The target is a PemK/MazF family toxin from a type II toxin-antitoxin system in an unclassified Conexibacter, and the sequence used may represent just one domain. Its binding site combines a nonpolar patch with polar and charged residues, spread across strands, loops and a helix near the C-terminus.

Target sequence: MALAHPPRQGEVWCCVLDPVVGSEIAKTRPVLIVSVDEMNVHRARRSIVVPLTSTQRPAGVPIELEVKGVPRVSYAEAYHVRTVSHDRMTTRLGTASQEARRAVSAQLELLTRTA

Starting 77-residue minibinder: MLEELVDKIIKMAKNGESAVKILQELLFVQMQSDVDDDEFQKVLQDGFQMGREGHSKKETLVTQARKLKELLEKVSQ

Predicted starting complex, target first:
Amino acid sequence: MALAHPPRQGEVWCCVLDPVVGSEIAKTRPVLIVSVDEMNVHRARRSIVVPLTSTQRPAGVPIELEVKGVPRVSYAEAYHVRTVSHDRMTTRLGTASQEARRAVSAQLELLTRTA
Amino acid sequence: MLEELVDKIIKMAKNGESAVKILQELLFVQMQSDVDDDEFQKVLQDGFQMGREGHSKKETLVTQARKLKELLEKVSQ
């Protein structure tokens, strides 16, 4: 049991993500919790997240965090949405603004449309 | 059964409900199952690729839902 409390929608957490099958060391990345709290407290102990990157790209939604040792701005790209076990989440970094959360949700709607 | 929930989600997708709602429902079903997280991630990504290739929102979401149903059947055997 790695969490002091279940992650909540809109929170940003440090998360250990395994990038490759085999010999590579897992990497810790911030993730934005996009799943509703009913899902977050479910006995399956998983949440739906969008990983963050320090690289600014056209589709990246800026997420501001005020945590020592963490970049003030990271970027969420909804294209990378995935389910992650709570066992991989370590430290809560903060909460994304309502505007940022709405922007990420809007991107999820766009992922299923042609340009 | 989880498979029955997916059938309901397919109907929702065919009725034109929002992509965010459909994706949330599918992920909620997957997280209650033994379906592998990485395997379902690929289902989602393949569906997003269909959208980039010109397939409709409805077709993409229904395909993702049907593939989840296949995975559910596989892990229940």

All structures and binding outcomes here are computational predictions, not experimental measurements. The binder's second helix lay across target Met39, His42, Ile48, Leu108 and Glu109, while its third met target Arg46, Tyr79, Val81 and Leu111. Each variant was built from and compared with the parent, meaning the best design up to that point.

## Variant 1: position 54

The change p.Gly54Leu likely disfavored complex formation strongly. This binder loop glycine had only grazed target Thr114, and the variant could not be placed with confidence. So faint a contact explains little, though the loop may have needed glycine's small size or backbone freedom.

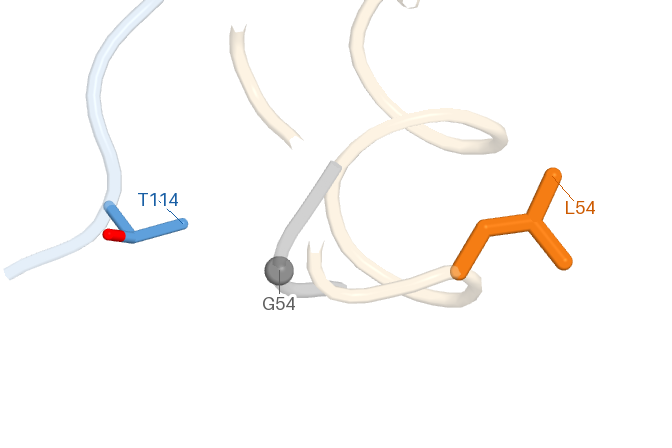
Binder p.Gly54Leu overlaid on the parent's pose near target Thr114, with the old side chain gray, the new one orange and target residues blue. Each close-up shows one of several predicted models, with close polar atoms joined by dashes; the text follows the consensus of the predictions, so the two can differ.

## Variant 2: position 27

For p.Leu27Ile, the predicted binding verdict was worse. Leu27, in the binder's second helix, had packed against target Ile48, whereas isoleucine gave no reliable pose. The two are equally large, so branching next to the backbone may have spoiled the fit or the helix.

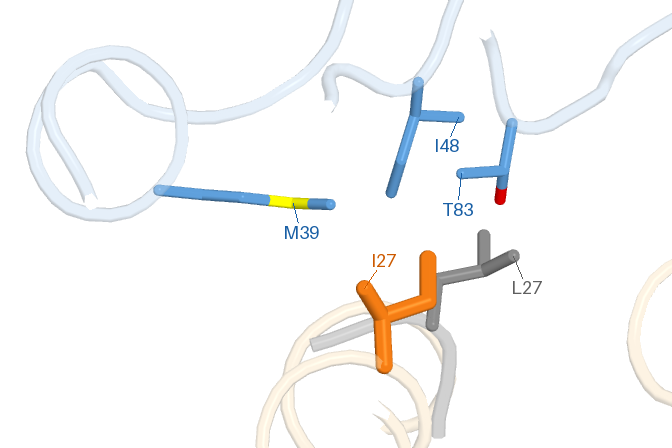
Binder p.Leu27Ile beside target Met39, Ile48 and Thr83.

## Variant 3: positions 48 and 52

Together, p.Phe48Ile and p.Arg52Trp were a probable large impairment. In the binder's third helix, Phe48 had rested on target Tyr79, Val81, Leu111 and Thr112, and Arg52 had hydrogen-bonded to that tyrosine. The variant's placement was uncertain. Losing a broad ring or introducing a bulky one could each have been responsible.

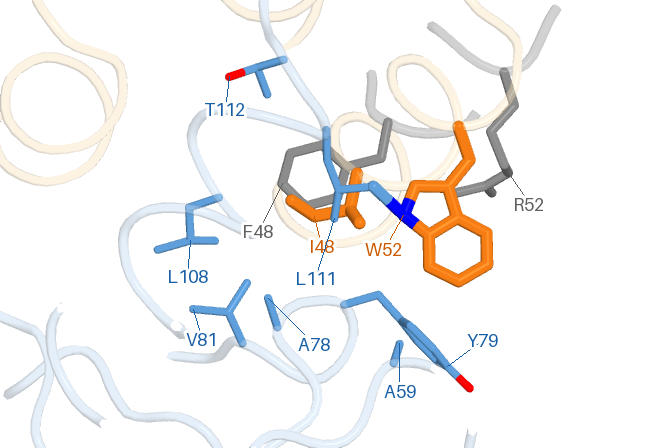
Binder p.Phe48Ile and p.Arg52Trp near target Tyr79, Val81, Leu111 and Thr112.

## Variant 4: position 24

The change p.Gln24Met likely favored complex formation. Glutamine, in the binder's second helix, had merely brushed target Val34, Val36 and Met39, while methionine packed against target Val34 and Ile48. A flexible nonpolar chain presumably suited these hydrocarbon surfaces better than an amide. This variant became the parent.

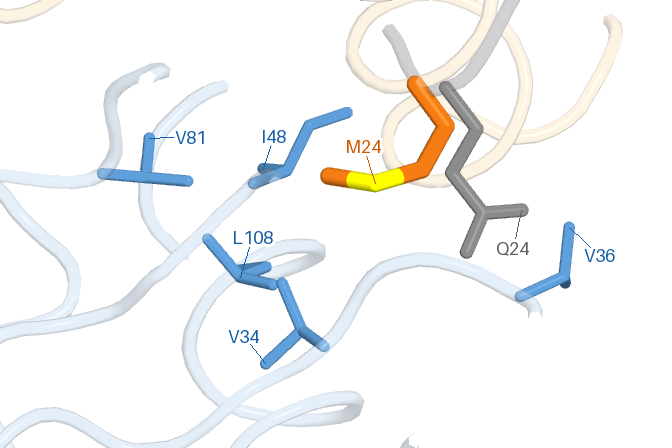
Binder p.Gln24Met among target Val34, Val36, Ile48, Val81 and Leu108.

## Variant 5: positions 19 and 44

For p.Ala19Gly with p.Leu44Val, the predicted verdict was much improved. At the start of the binder's second helix, Gly19 gave up alanine's packing on target Glu109 and Thr112 and its backbone hydrogen bond to Glu109. Position 44, in the third helix, only skimmed target Val81 before and after.

Nearby, the backbone hydrogen bond of binder Val20 moved from target Glu109 to Thr112, binder Leu23 reached that threonine, and binder Met24 reached target Leu108. Smaller side chains may have let the helix settle differently, but neither change can be credited alone. Both were carried forward.

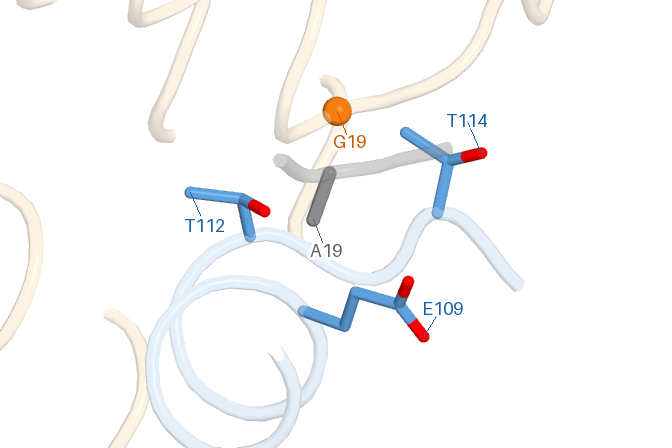
Binder p.Ala19Gly beside target Glu109, Thr112 and Thr114.

## Variant 6: positions 17, 38 and 44

Combining p.Glu17Tyr, p.Asp38Phe and p.Val44Ala brought a probable large impairment. Binder Glu17, in a loop, and Val44 had made only glancing contacts. Binder Asp38, in the third helix, had formed a salt bridge with target Arg82, despite lying near the like-charged target Asp18. No dependable pose emerged. Removing that bridge was one possible cause among several.

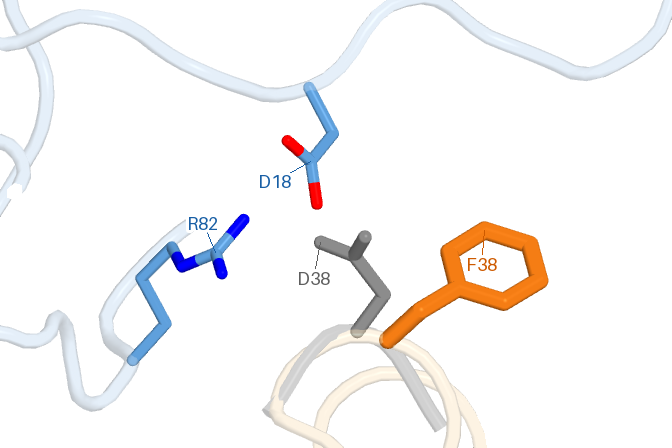
Binder p.Asp38Phe overlaid on the parent's pose near target Asp18 and Arg82.

## Variant 7: position 24

The change p.Met24Ile likely disfavored complex formation strongly. Binder Met24 had spanned target Ile48 and Leu108; isoleucine kept Ile48 but traded Leu108 for Met39. Binder Gln41 also lost a hydrogen bond to the backbone of target His80. Being nonpolar was apparently not enough, and methionine's reach and flexibility may have mattered.

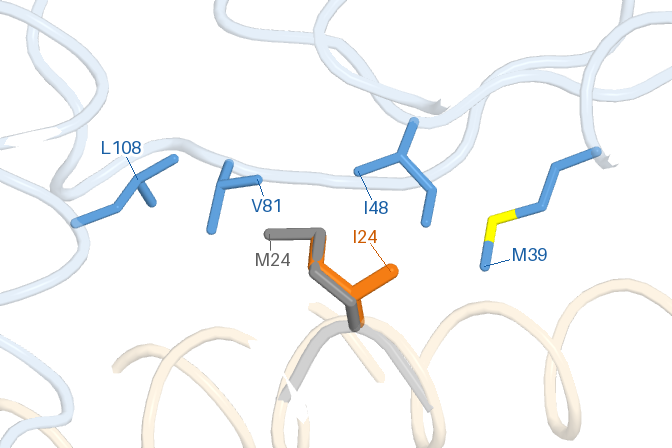
Binder p.Met24Ile among target Met39, Ile48, Val81 and Leu108.

## Variant 8: position 45

For p.Gln45Asp, the predicted verdict was much worse. Gln45, in the binder's third helix, had packed on target Tyr79 and hydrogen-bonded to target His80. The variant had no trustworthy pose. Aspartate is shorter, charged and normally unable to donate a side-chain hydrogen bond, so it may have filled neither role.

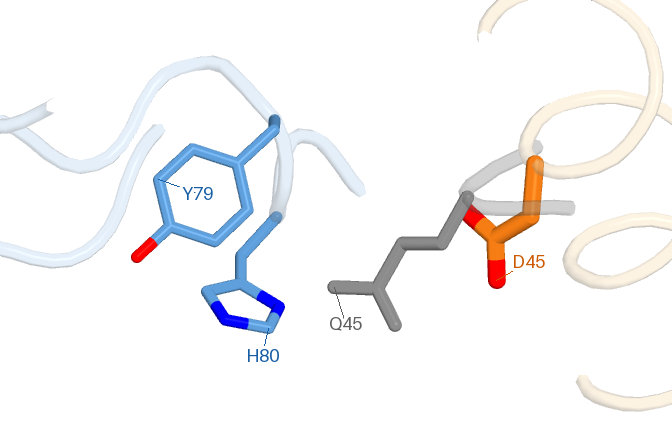
Binder p.Gln45Asp beside target Tyr79 and His80.

## Variant 9: positions 23, 24 and 31

The set p.Leu23Phe, p.Met24Lys and p.Met31Phe was a probable large impairment. Along the binder's second helix, Leu23 had packed on target Thr112, Met24 on target Ile48 and Leu108, and Met31 on target Arg46 and Thr83. The model found no convincing arrangement. Rigid rings may have crowded the interface, or lysine may have brought charge onto a nonpolar patch.

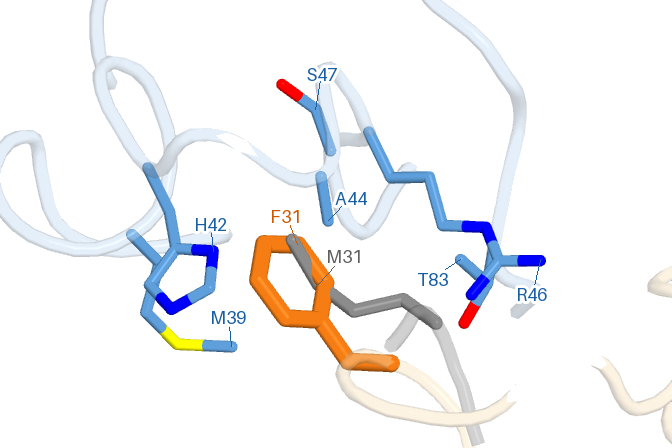
Binder p.Met31Phe near target Met39, His42, Arg46 and Thr83.

## Variant 10: position 52

The change p.Arg52Lys likely favored complex formation. In this parent, binder Arg52 no longer held any steady contact, and lysine only grazed target Tyr79. Farther away, binder Met31 gained packing on target Ser47 and Ile48 but lost its backbone hydrogen bond to target Arg46. The contacts offered no clear reason for the gain. Lys52 was retained.

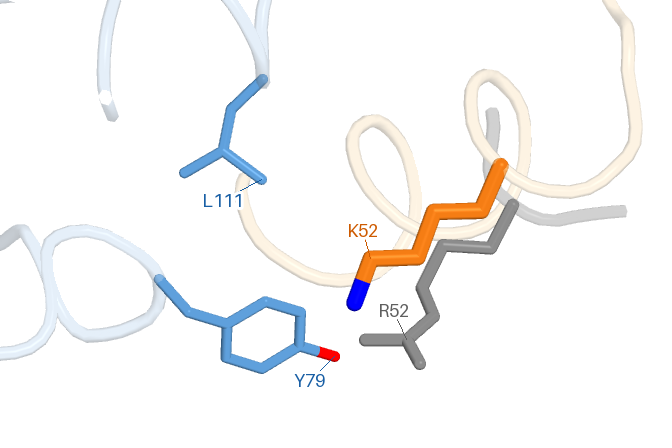
Binder p.Arg52Lys near target Tyr79 and Leu111.

## Variant 11: positions 31, 37 and 48

For p.Met31Ala, p.Asp37Leu and p.Phe48Met together, the predicted verdict was much worse. Binder Met31 had covered target Arg46, Ser47, Ile48 and Thr83. Binder Asp37, in the third helix, had formed a salt bridge with that arginine and a hydrogen bond with that threonine. Binder Phe48 had packed on target Tyr79, Val81 and Leu111. With packing and charge pairing altered at once, no confident pose remained and no single cause stood out.

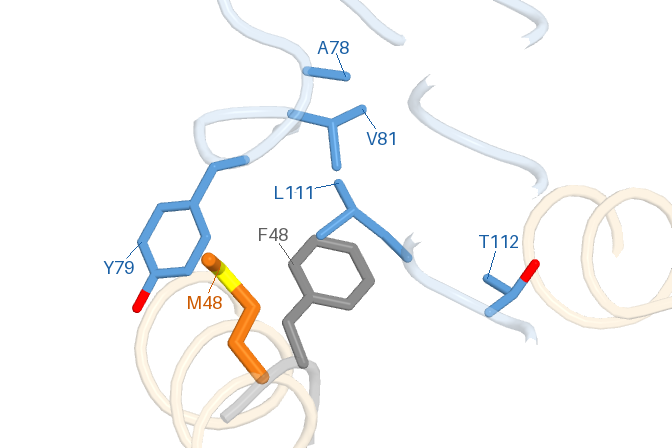
Binder p.Phe48Met overlaid on the parent's pose near target Tyr79, Val81 and Leu111.

## Variant 12: position 48

On its own, p.Phe48Met was a probable large impairment. Methionine still met target Tyr79 and Leu111 but lost Val81, and binder Met31 slipped off target Ser47, Ile48 and Thr83. A new salt bridge between binder Asp38 and target Arg88 did not compensate. The broad ring seemed to fill this hollow better than a thin chain.

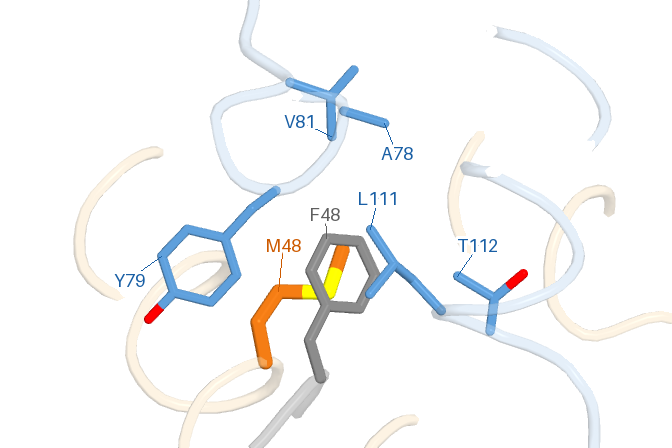
Binder p.Phe48Met among target Ala78, Tyr79, Val81, Leu111 and Thr112.

## Variant 13: position 28

The change p.Phe28Val likely disfavored complex formation strongly. Phe28, in the binder's second helix, had lain against target Met39 and His42, both good partners for an aromatic ring. Valine left the pose unresolved and was probably too short to bridge them.

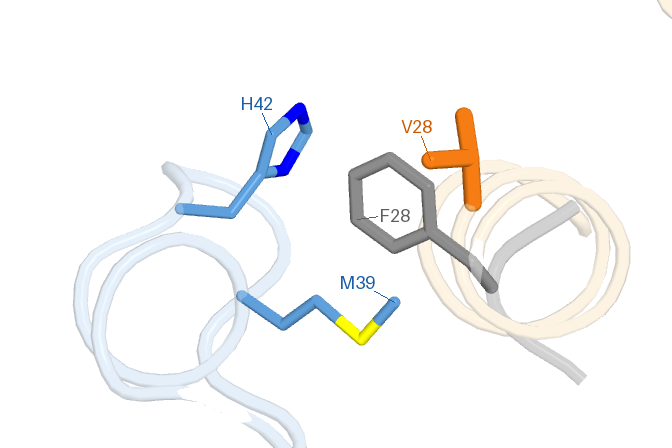
Binder p.Phe28Val overlaid on the parent's pose near target Met39 and His42.

## Variant 14: positions 20, 51 and 58

For p.Val20Glu, p.Gly51Ala and p.Lys58Glu together, the predicted verdict was improved. Glu20, early in the binder's second helix, kept valine's packing on target Leu108 and Glu109 and added a hydrogen bond to target Ser105. Its backbone hydrogen bond returned from target Thr112 to Glu109.

In the binder's third helix, Gly51 had only brushed target Ala115, whereas Ala51 made a backbone-to-backbone hydrogen bond with it and packed on target Thr112. Position 58, in the fourth helix, had no steady contact either way. The longer polar chain and the added methyl group were both plausible contributors, though neither was tested alone. All three changes entered the parent.

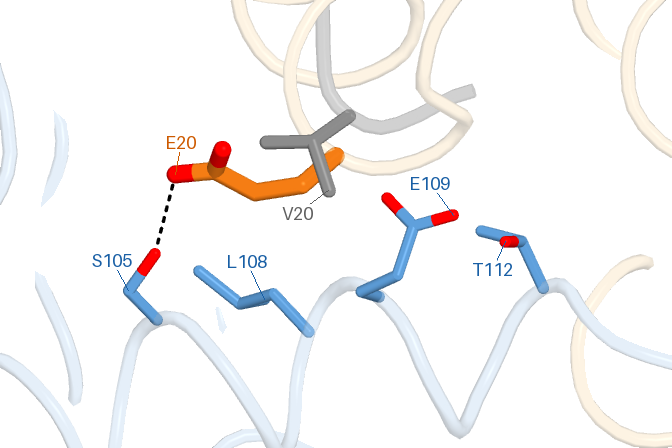
Binder p.Val20Glu beside target Ser105, Leu108, Glu109 and Thr112.

## Variant 15: positions 24, 27 and 37

The set p.Met24His, p.Leu27Trp and p.Asp37Gln was a probable large impairment. Binder His24 left target Val34, kept Ile48, and reached Ser35, Val36 and Met39. Binder Trp27 retained leucine's partners, target Ile48, Val81 and Thr83. Binder Gln37 hydrogen-bonded to target Arg46 and Thr83 but could not reproduce aspartate's salt bridge. Plentiful contacts may have failed to offset the lost charge pair or a polar ring on a nonpolar patch.

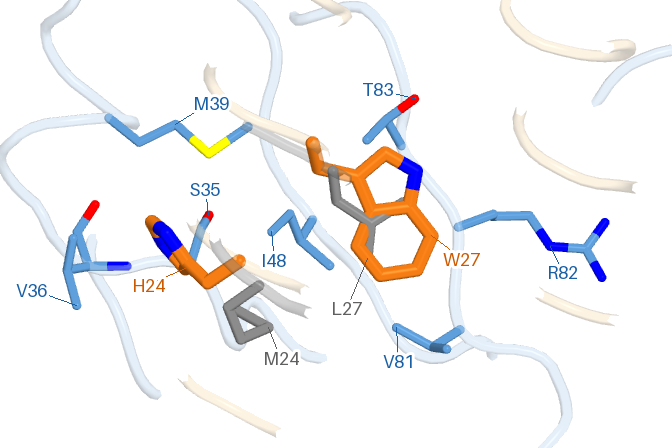
Binder p.Met24His and p.Leu27Trp near target Val36, Met39, Ile48, Val81 and Thr83.

## Variant 16: position 61

The change p.Leu61Arg likely disfavored complex formation. Leu61, in the binder's fourth helix, had packed on target Thr112. Arginine instead touched target Leu110 and hydrogen-bonded to the backbone of target Leu108, while binder Gln45 lost its bond to target His80. The new hydrogen bond perhaps did not repay the lost packing and the cost of shielding a charge from water.

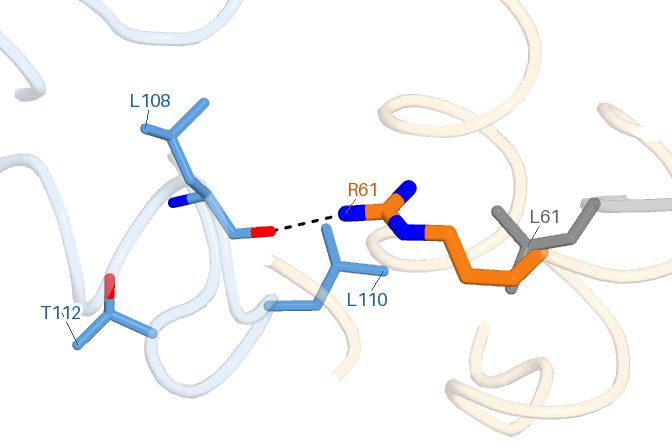
Binder p.Leu61Arg near target Leu108, Leu110 and Thr112.

## The resulting design

Variant 14 was the best overall, with a confidently modelled interface and far better predicted binding than the starting design. It carried p.Ala19Gly, p.Val20Glu, p.Gln24Met, p.Leu44Val, p.Gly51Ala, p.Arg52Lys and p.Lys58Glu.

Final sequence: MLEELVDKIIKMAKNGESGEKILMELLFVQMQSDVDDDEFQKVVQDGFQMAKEGHSKEETLVTQARKLKELLEKVSQ

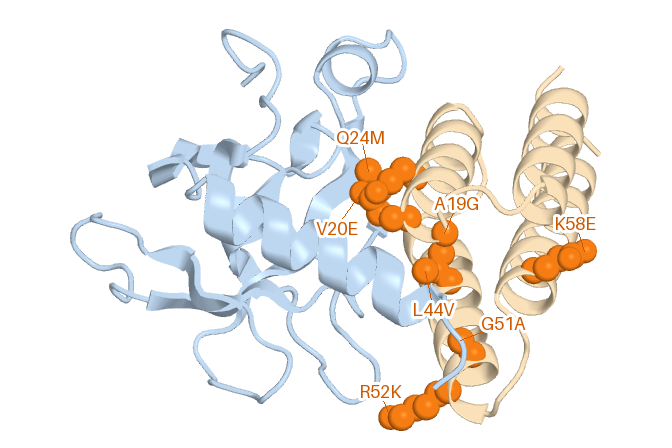
The whole final complex, with the target pale blue, the binder pale orange and side chains differing from the start shown as orange spheres.

## What the target wants

The predictions favored closely fitted nonpolar side chains at the center: binder Met24 and Leu27 over target Ile48, binder Phe28 against target Met39 and His42, and binder Phe48 against target Tyr79, Val81 and Leu111. At the edges they favored binder Gln45 reaching target Tyr79 and His80, and binder Leu61 on target Thr112.

Other preferences rested only on combined changes. These were flexible Met31 and acidic Asp37 facing target Arg46, Asp38 facing target Arg82, Glu20 reaching target Ser105, and small residues at binder positions 19 and 51 near target Thr112. Binder Val44 and Lys52 were also favored, without an evident contact to explain either.

The predictions argued against isoleucine at binder positions 24 and 27, giving up the rings at 28 and 48, aspartate at 45, leucine in place of Gly54, and arginine at 61. Side-chain shape appeared to matter as much as chemical class, and extra contacts alone did not ensure better predicted binding.